# Fitting a nanobody to a charged helical surface

How can a binder grip a surface where acidic and basic side chains lie beside small hydrophobic patches? Charged groups are comfortable in water, so every salt bridge or packing contact must repay the cost of displacing it. A largely helical site on 5-carboxymethyl-2-hydroxymuconate isomerase from Paracoccaceae poses this problem. All structures and binding effects here are computed estimates, untested by experiment.

Target sequence: MANVKFFIDAALMREKDAALDGLLAQTRALLCARLDIPEAACQFVAIGVRSLADQPAVNIEISLLPKPDRTAEKLRSLCEDARDIATRILSAHTAVRCAQLDAATYIAIK

Starting nanobody: QVQLQESGGGLVQAGGSLRLSCAASGSTFGIRFMGWYRQAPGKQREFVAISMKETTIYAGSVKGRFTISRDNAKNTVYLQMNSLEPEDTAVYYCNVFVNLQNYWGQGTQVTVSA

This is the structural model for those sequences.
Amino acid sequence: MANVKFFIDAALMREKDAALDGLLAQTRALLCARLDIPEAACQFVAIGVRSLADQPAVNIEISLLPKPDRTAEKLRSLCEDARDIATRILSAHTAVRCAQLDAATYIAIK
Amino acid sequence: QVQLQESGGGLVQAGGSLRLSCAASGSTFGIRFMGWYRQAPGKQREFVAISMKETTIYAGSVKGRFTISRDNAKNTVYLQMNSLEPEDTAVYYCNVFVNLQNYWGQGTQVTVSA
Repeated sequence: MANVKFFIDAALMREKDAALDGLLAQTRALLCARLDIPEAACQFVAIGVRSLADQPAVNIEISLLPKPDRTAEKLRSLCEDARDIATRILSAHTAVRCAQLDAATYIAIK
Repeated sequence: QVQLQESGGGLVQAGGSLRLSCAASGSTFGIRFMGWYRQAPGKQREFVAISMKETTIYAGSVKGRFTISRDNAKNTVYLQMNSLEPEDTAVYYCNVFVNLQNYWGQGTQVTVSA
């Protein structure tokens, strides 16, 4: 399971509209390959936001369930690659935040 | 600065195979990603395959038919294209991401006849 939200400055999102499908597809391909997740277990969205001009125009939030092989080192490497994909596609300073959810309390109705 | 030299394109019948290669030269220290994109007439350039340090990723339309590989000593990326279909006809572009910048080749034409 992975839930990925791209918070993208609204002006940048309009400017780069044609690149958004590729951003979502490449990032999903990365997460599915790196974390061994089926595509049906992922949700990816791009959300236009108003952001402060002195902060990254793109912020990616990744929520996932813990597994023994999802170490801090693996997740850090994943986040660096996700940041670089977005930087490459959107030509913008990108930040990434990844959080592991508590499997005992997490509820998803699909 | 990075210069990219692509080769291996051409005309092939459906069901056939081609192998593309792309060598990077110049300021190539620390290359993060090497990969392939393609652009068919009247369409946007789309992702085909990307080689990363720990992972390769593929567009869904080519997965299982195309294989990307990388020779880091030569800064060269390859795309083995099998079971080619007419819908694979496009200009294929090599892409390198290094020092937070994209570099693109001039493209090589791949044409798949029915």

Numbering is sequential along each chain, not an antibody scheme. Initially, the nanobody's CDR1 loop faces target Asp81, Asp84, Ile85 and Arg88. CDR2 stretches from target Gln26 and Arg34 to Ser77 and Ile85, CDR3 meets Asp84 and Arg88, and the framework also reaches Gln26 and Arg88. Mutations are always in the binder, and each candidate is compared with the working design, the best so far.

## 1. Phenylalanine 33 to aspartate, tyrosine 58 to phenylalanine

With phenylalanine 33 to aspartate and tyrosine 58 to phenylalanine, predicted association is on par with the working design. In CDR1, Phe33 packs against target Asp81, Asp84, Ile85 and Arg88, whereas aspartate makes only a salt bridge to Arg88. The new charge pair may offset the lost packing. Position 58, in CDR2, grazes target Ala29 either way. Neither mutation is kept.

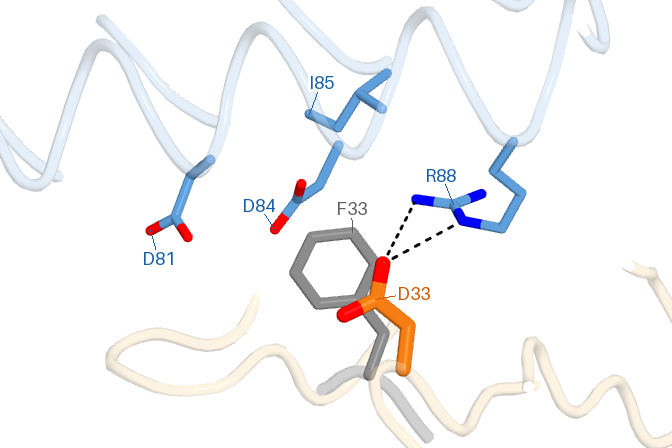
Phenylalanine 33 to aspartate, with the old side chain gray, the new one orange, and target Asp81, Asp84, Ile85 and Arg88 blue. Each close-up shows one of several predicted models, with close polar atoms joined by dashes; some don't hold up in repeat predictions, and the text doesn't count them.

## 2. Phenylalanine 97 to tyrosine

With phenylalanine 97 to tyrosine, the binder's hold is predicted to tighten. This CDR3 ring stays against target Arg88 but leaves Asp84, while framework Phe47 gains packing on target Ala25. A hydroxyl may suit these polar surroundings, though no new hydrogen bond explains the gain. Tyr97 joins the working design.

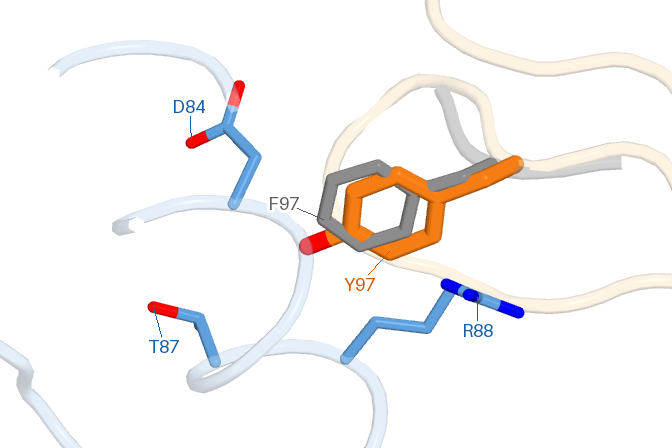
Phenylalanine 97 to tyrosine, with target Asp84, Thr87 and Arg88.

## 3. Threonine 55 to aspartate

In silico, threonine 55 to aspartate should lower affinity. The CDR2 threonine only brushes target Leu30, Ala33 and Arg34, while aspartate forms a salt bridge with Arg34. That bridge may not repay the cost of taking a carboxylate out of water beside hydrophobic residues. Thr55 stays.

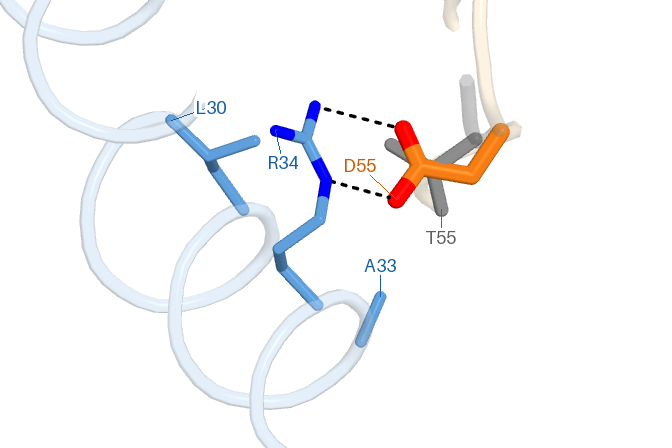
Threonine 55 to aspartate, with target Leu30, Ala33 and Arg34.

## 4. Phenylalanine 33 to glutamate

Under phenylalanine 33 to glutamate, the modeled interface becomes neither stronger nor weaker. Glutamate packs against target Arg88 and pairs with its charge, but gives up the ring's contacts with Asp84 and Ile85. Binder Arg32 also loses its bridge to target Asp81. The exchange appears even, and Phe33 stays.

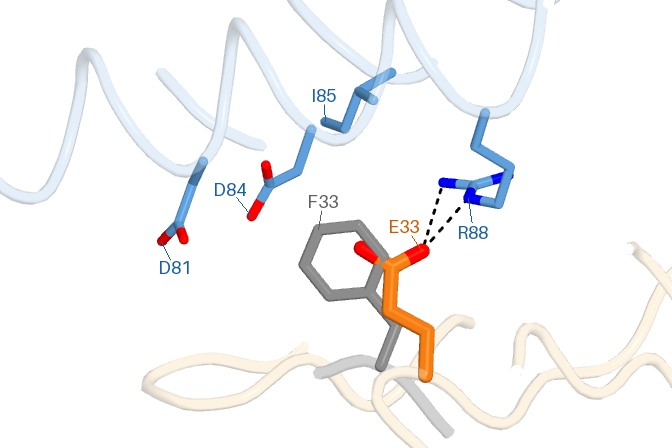
Phenylalanine 33 to glutamate, with target Asp81, Asp84, Ile85 and Arg88.

## 5. Phenylalanine 33 to asparagine

The phenylalanine 33 to asparagine variant loses much of its predicted affinity. Asparagine makes no lasting contact where the ring covered target Asp84, Ile85 and Arg88. It resembles aspartate in size but is neutral, which suggests that charge compensated for the missing ring in the acidic variants. The mutation is dropped.

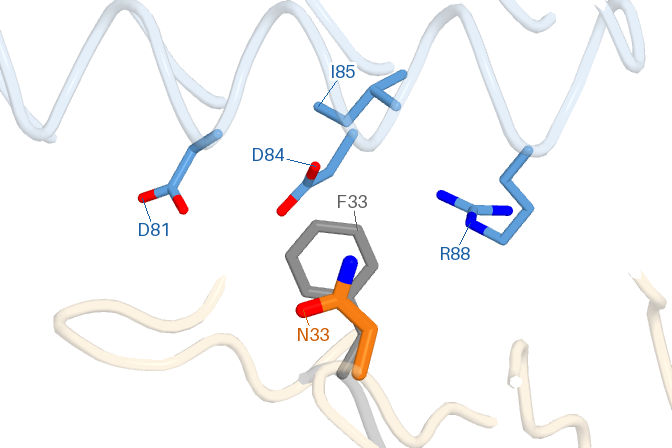
Phenylalanine 33 to asparagine, with target Asp81, Asp84, Ile85 and Arg88.

## 6. Phenylalanine 33 to isoleucine

The binder with phenylalanine 33 to isoleucine is expected to bind far less avidly than the working design. Isoleucine still touches target Asp84 and Arg88 but misses Ile85. Binder Arg32 loses target Asp81, and binder Met52 loses target Leu30. Glutamate tolerated those same losses, so hydrophobicity alone seems a poor substitute for the ring here. Phe33 remains.

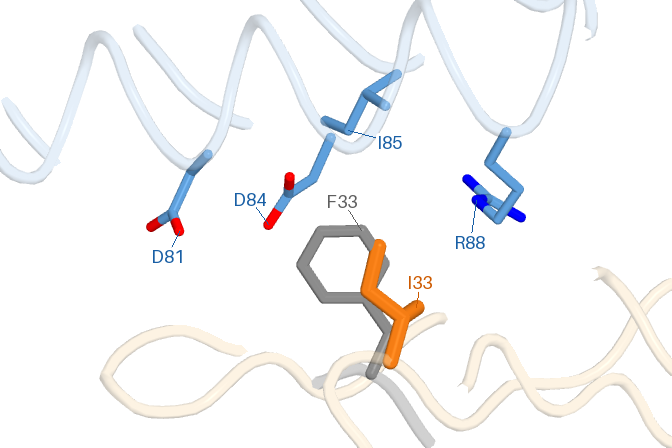
Phenylalanine 33 to isoleucine, with target Asp81, Asp84, Ile85 and Arg88.

## 7. Arginine 32 to lysine

For the binder carrying arginine 32 to lysine, computed association matches that of the working design. In CDR1, arginine bridges target Asp81 and Asp84. Lysine retains only the Asp84 bridge and approaches the like charge of target Arg83. The Asp81 bridge therefore seems dispensable, but the mutation is not adopted.

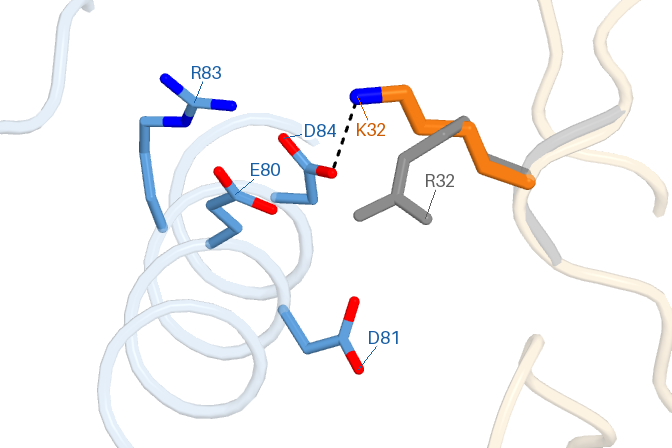
Arginine 32 to lysine, with target Glu80, Asp81, Arg83 and Asp84.

## 8. Tyrosine 97 to glutamate, asparagine 102 to proline

With tyrosine 97 to glutamate and asparagine 102 to proline, the modeled hold loosens. Both original CDR3 residues rest against target Arg88. Glutamate keeps that contact and adds a salt bridge, while proline loses touch. Either the missing ring or proline's constraint on the backbone could be responsible. Both mutations are dropped.

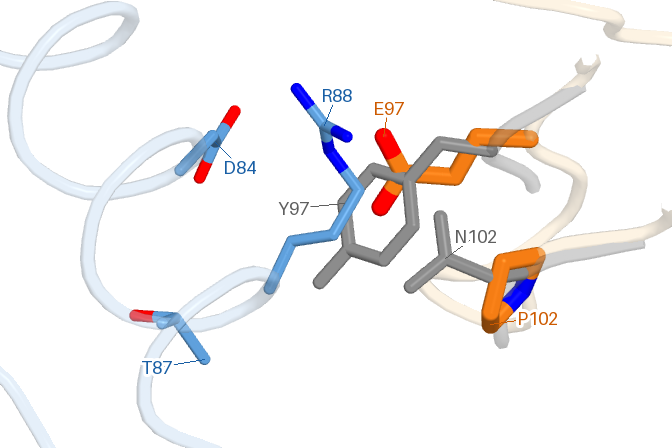
Tyrosine 97 to glutamate and asparagine 102 to proline, with target Asp84, Thr87 and Arg88.

## 9. Tyrosine 58 to phenylalanine

In silico, tyrosine 58 to phenylalanine alone should leave affinity about the same. Either ring just grazes target Ala29, so the hydroxyl apparently contributes little at this edge of the interface. Tyr58 stays.

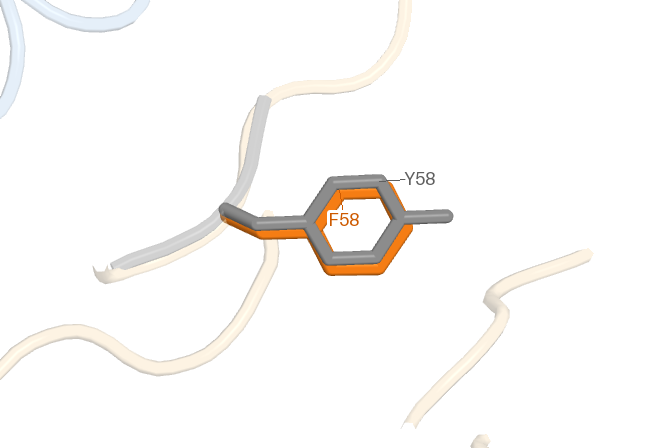
Tyrosine 58 to phenylalanine, with no target residue close enough to draw.

## 10. Phenylalanine 33 to leucine, tyrosine 58 to arginine

Under phenylalanine 33 to leucine and tyrosine 58 to arginine, the predicted interface becomes weaker. Leucine keeps target Asp84 and Arg88, but both it and binder Met52 lose Ile85. Arg58 finds no stable partner. Reduced packing on Ile85 is a plausible cause, although the mutations' effects cannot be separated. Neither is kept.

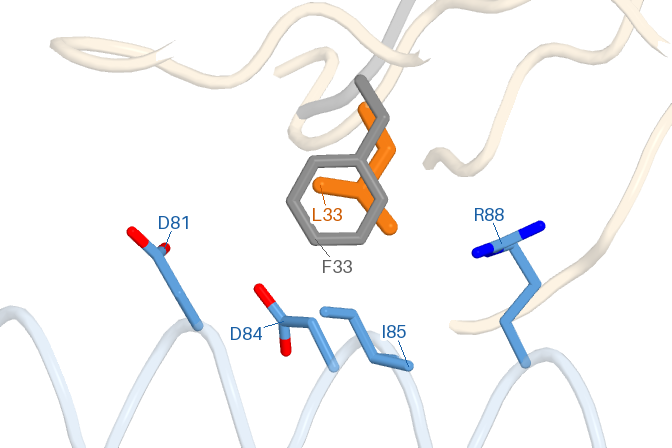
Phenylalanine 33 to leucine, with target Asp81, Asp84, Ile85 and Arg88.

## 11. Threonine 56 to alanine

The threonine 56 to alanine variant keeps its predicted affinity. This CDR2 position only skims target Ala33 before and after, so trimming the side chain probably removes little of value. The working design is unchanged.

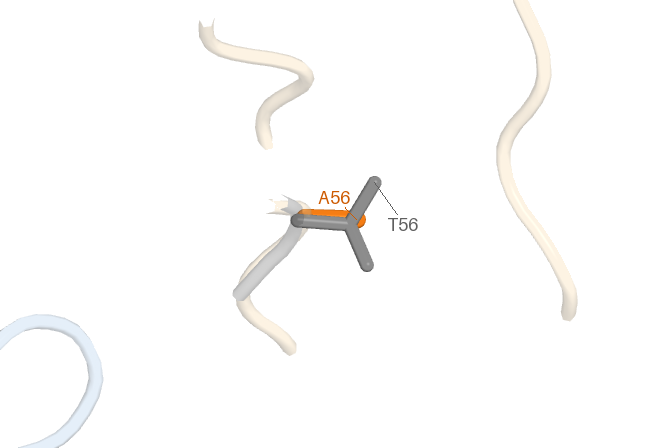
Threonine 56 to alanine, with no target residue close enough to draw.

## 12. Glutamate 54 to phenylalanine, asparagine 102 to aspartate

The binder with glutamate 54 to phenylalanine and asparagine 102 to aspartate is expected to bind more avidly than the working design. In CDR2, Glu54 bridges target Arg34 and hydrogen-bonds to Ser77. Phenylalanine instead packs across Ser77, Glu80 and Asp81, with its backbone hydrogen-bonded to Asp81. In CDR3, Asp102 replaces packing on target Arg88 with a salt bridge.

Neighbors respond too. Binder Lys53 pairs with target Glu80, and binder Thr55 gains packing on Leu30 and a backbone hydrogen bond to Asp81, although binder Arg32 loses Asp81 and binder Met52 loses Leu30. Removing an acid near the target's acids may let CDR2 settle closer, but this candidate cannot divide the credit. Both mutations enter the working design.

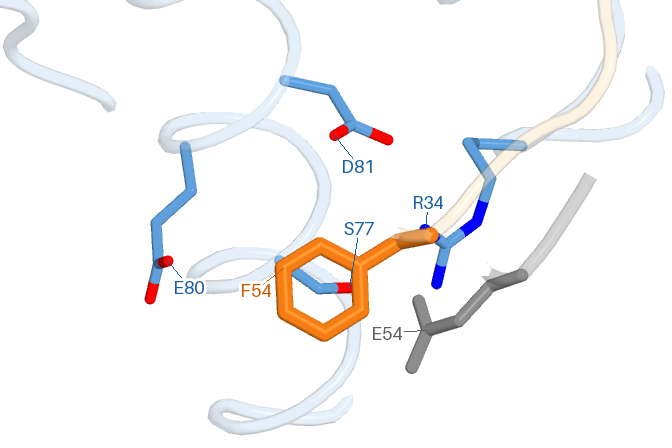
Glutamate 54 to phenylalanine, with target Arg34, Ser77, Glu80 and Asp81.

## 13. Phenylalanine 33 to glycine, phenylalanine 54 to leucine

With phenylalanine 33 to glycine and phenylalanine 54 to leucine, predicted association is strongly disfavored relative to the working design. Gly33 loses target Asp84 and Arg88, while Leu54 leaves Ser77, Glu80 and Asp81 for Arg34. The bridge from binder Lys53 to target Glu80 also disappears. Removing both rings seems to loosen both loops, and neither mutation is kept.

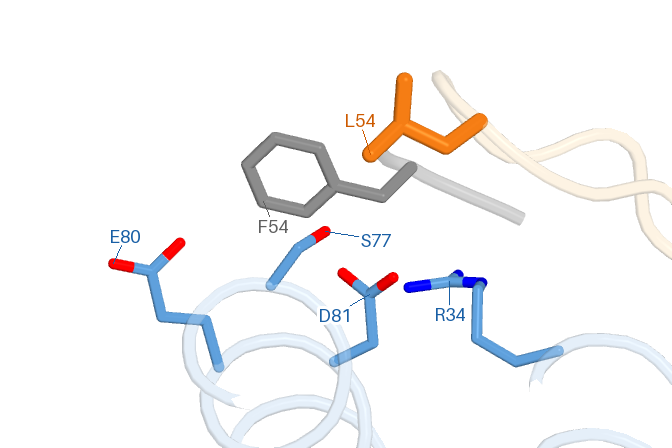
Phenylalanine 54 to leucine, with target Arg34, Ser77, Glu80 and Asp81.

## 14. Phenylalanine 33 to valine, tyrosine 97 to arginine

With phenylalanine 33 to valine and tyrosine 97 to arginine, the binder's hold is expected to loosen. Valine keeps neither of the ring's contacts with target Asp84 and Arg88. Arg97 still lies against Arg88, but now positive charge faces positive charge, and binder Asn95 and Asp102 lose their bonds to it. Repulsion may contribute, though neither mutation is isolated. Both are dropped.

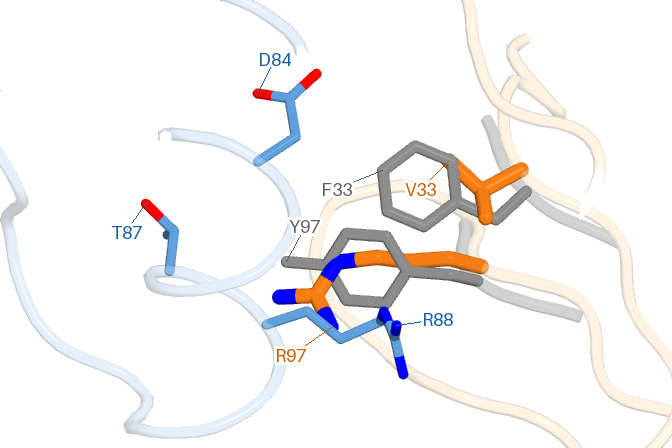
Tyrosine 97 to arginine and phenylalanine 33 to valine, with target Asp84, Thr87 and Arg88.

## 15. Isoleucine 50 to aspartate, threonine 55 to glutamate

In silico, isoleucine 50 to aspartate with threonine 55 to glutamate should sharply lower affinity. In the working design's CDR2, Ile50 packs against target Gln26, while Thr55 rests on Leu30 and Arg34 and hydrogen-bonds to Asp81. The candidate has no reliable modeled placement, so its contacts are unknown. Burying acids here, one near Asp81, may be costly. Neither is kept.

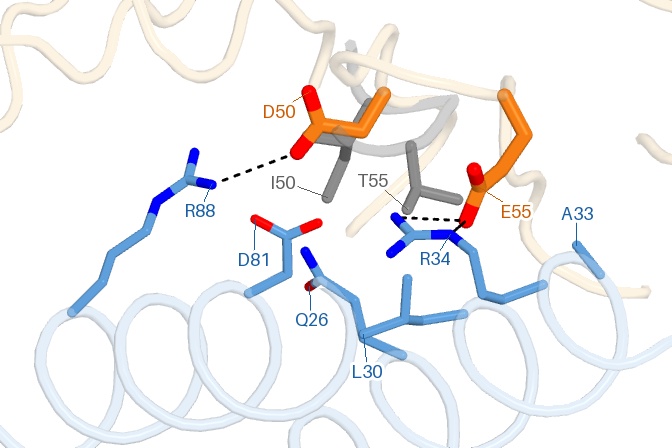
Threonine 55 to glutamate and isoleucine 50 to aspartate, with target Gln26, Leu30, Arg34 and Asp81.

## 16. Isoleucine 50 to lysine, methionine 52 to phenylalanine

Under isoleucine 50 to lysine and methionine 52 to phenylalanine, the predicted interface becomes far weaker. Lysine puts charge where isoleucine met target Gln26, and a rigid ring replaces the flexible CDR2 methionine lying on target Asp81 and Ile85. Either could spoil the fit, but the binding geometry is too uncertain to say. Both are dropped.

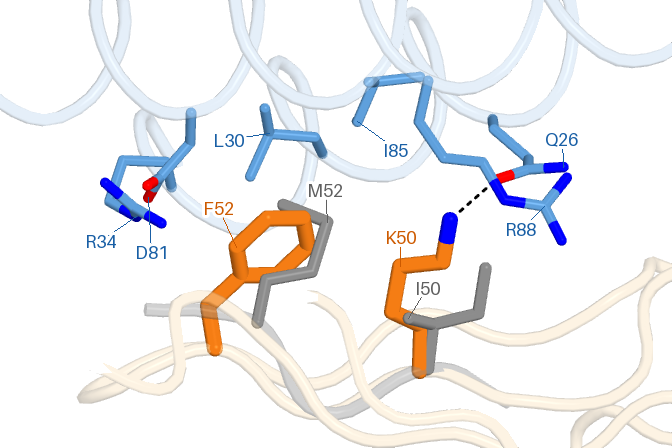
Methionine 52 to phenylalanine and isoleucine 50 to lysine, with target Gln26, Leu30, Asp81 and Ile85.

## 17. Arginine 32 to valine, phenylalanine 33 to valine

The variant with arginine 32 to valine and phenylalanine 33 to valine gains predicted affinity. Val32 gives up the salt bridge to target Asp84 and has no lasting contact. Val33 keeps packing on Arg88 but loses Asp84, and binder Asn95 and Asp102 lose their bonds to Arg88. These contacts do not explain the gain. Val33 also appeared in the weaker candidate 14, so its value may depend on accompanying mutations. Both valines join the working design.

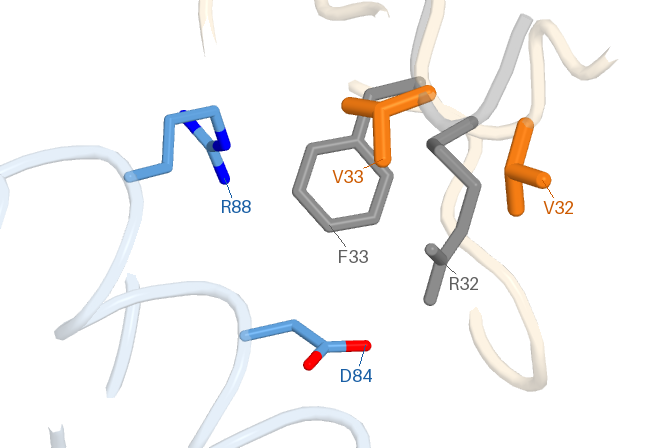
Phenylalanine 33 to valine and arginine 32 to valine, with target Asp84 and Arg88.

## 18. Phenylalanine 54 to glutamate

The binder with phenylalanine 54 to glutamate is expected to bind far less avidly than the working design. The restored glutamate only brushes target Ser77, giving up the packing on Glu80 and Asp81 and the backbone hydrogen bond. Binder Lys53 loses target Glu80, and binder Val33 and Tyr37 lose target Arg88. Binder Asn95 and Asp102 regain Arg88, evidently without compensating. This single reversal supports an important role for Phe54, which stays.

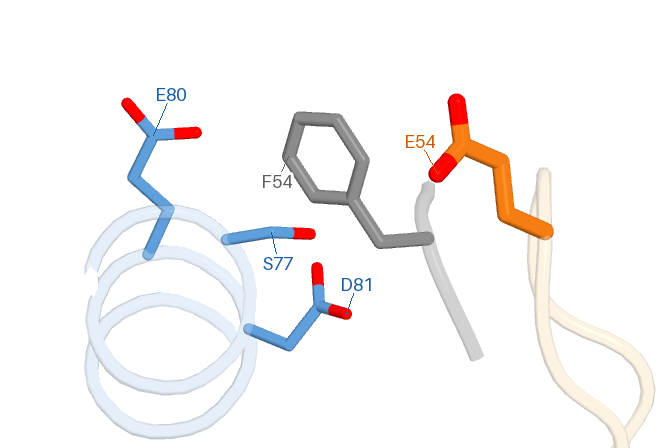
Phenylalanine 54 to glutamate, with target Ser77, Glu80 and Asp81.

## 19. Isoleucine 50 to asparagine, methionine 52 to tyrosine

With isoleucine 50 to asparagine and methionine 52 to tyrosine, computed association is strongly disfavored relative to the working design. The original residues pack on target Gln26 and on Asp81 and Ile85, respectively, but the candidate yields no trustworthy arrangement. Polarity at 50 or bulk at 52 may be responsible, since neither is tested alone. Both mutations are dropped.

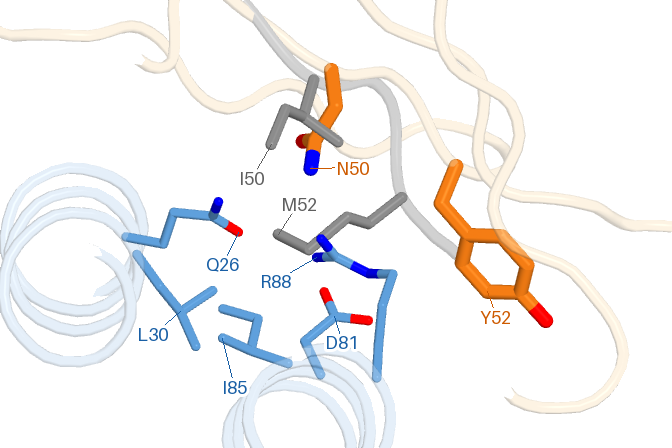
Methionine 52 to tyrosine and isoleucine 50 to asparagine, laid onto the earlier design's pose, with target Gln26, Leu30, Asp81 and Ile85.

## The final design

Candidate 17 is the best overall, carrying Val32, Val33, Phe54, Tyr97 and Asp102. Its interface is confidently modeled, and its predicted binding is far better than the starting nanobody's.

Final sequence: QVQLQESGGGLVQAGGSLRLSCAASGSTFGIVVMGWYRQAPGKQREFVAISMKFTTIYAGSVKGRFTISRDNAKNTVYLQMNSLEPEDTAVYYCNVYVNLQDYWGQGTQVTVSA

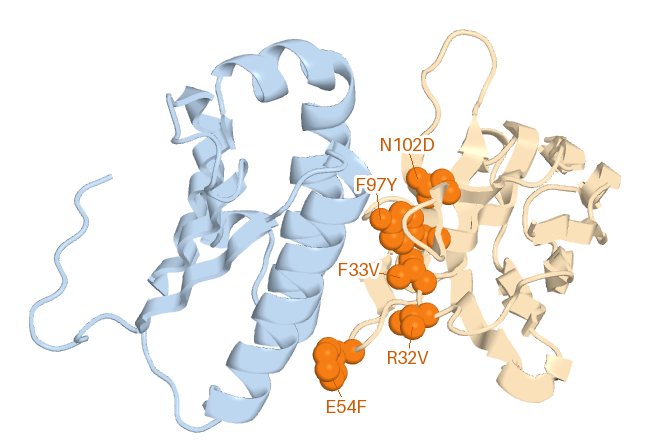
The final complex, with the target pale blue, the binder pale orange, and side chains that differ from the start as orange spheres.

## What this target wants

The predictions favor a closely packed CDR2. Binder position 54 suits an aromatic ring across target Ser77, Glu80 and Asp81, flanked by Lys53 pairing with Glu80 and a small, neutral Thr55 hydrogen-bonding to Asp81. Nonaromatic hydrophobic side chains complete the patch, with Ile50 on target Gln26, Met52 on Asp81 and Ile85, and Ile57 on Gln26, Ala29 and Leu30. In the binder framework, Phe47 covers target Ala25, Gln26 and Ala29, and Tyr37 hydrogen-bonds to Gln26 and Arg88.

Around target Arg88, the models favor uncharged packing from binder Tyr97 and Val33. Position 33 depends on context: valine is favored together with Val32, while asparagine or isoleucine alone is strongly disfavored. Binder positions 56 and 58 tolerate the mild changes tried.

The predictions argue against acids at binder positions 54 and 55 and, less certainly because those mutations came in pairs, against charge at 97, polar residues at 50 and rings at 52. Even on this charged surface, an added salt bridge does not by itself predict tighter binding.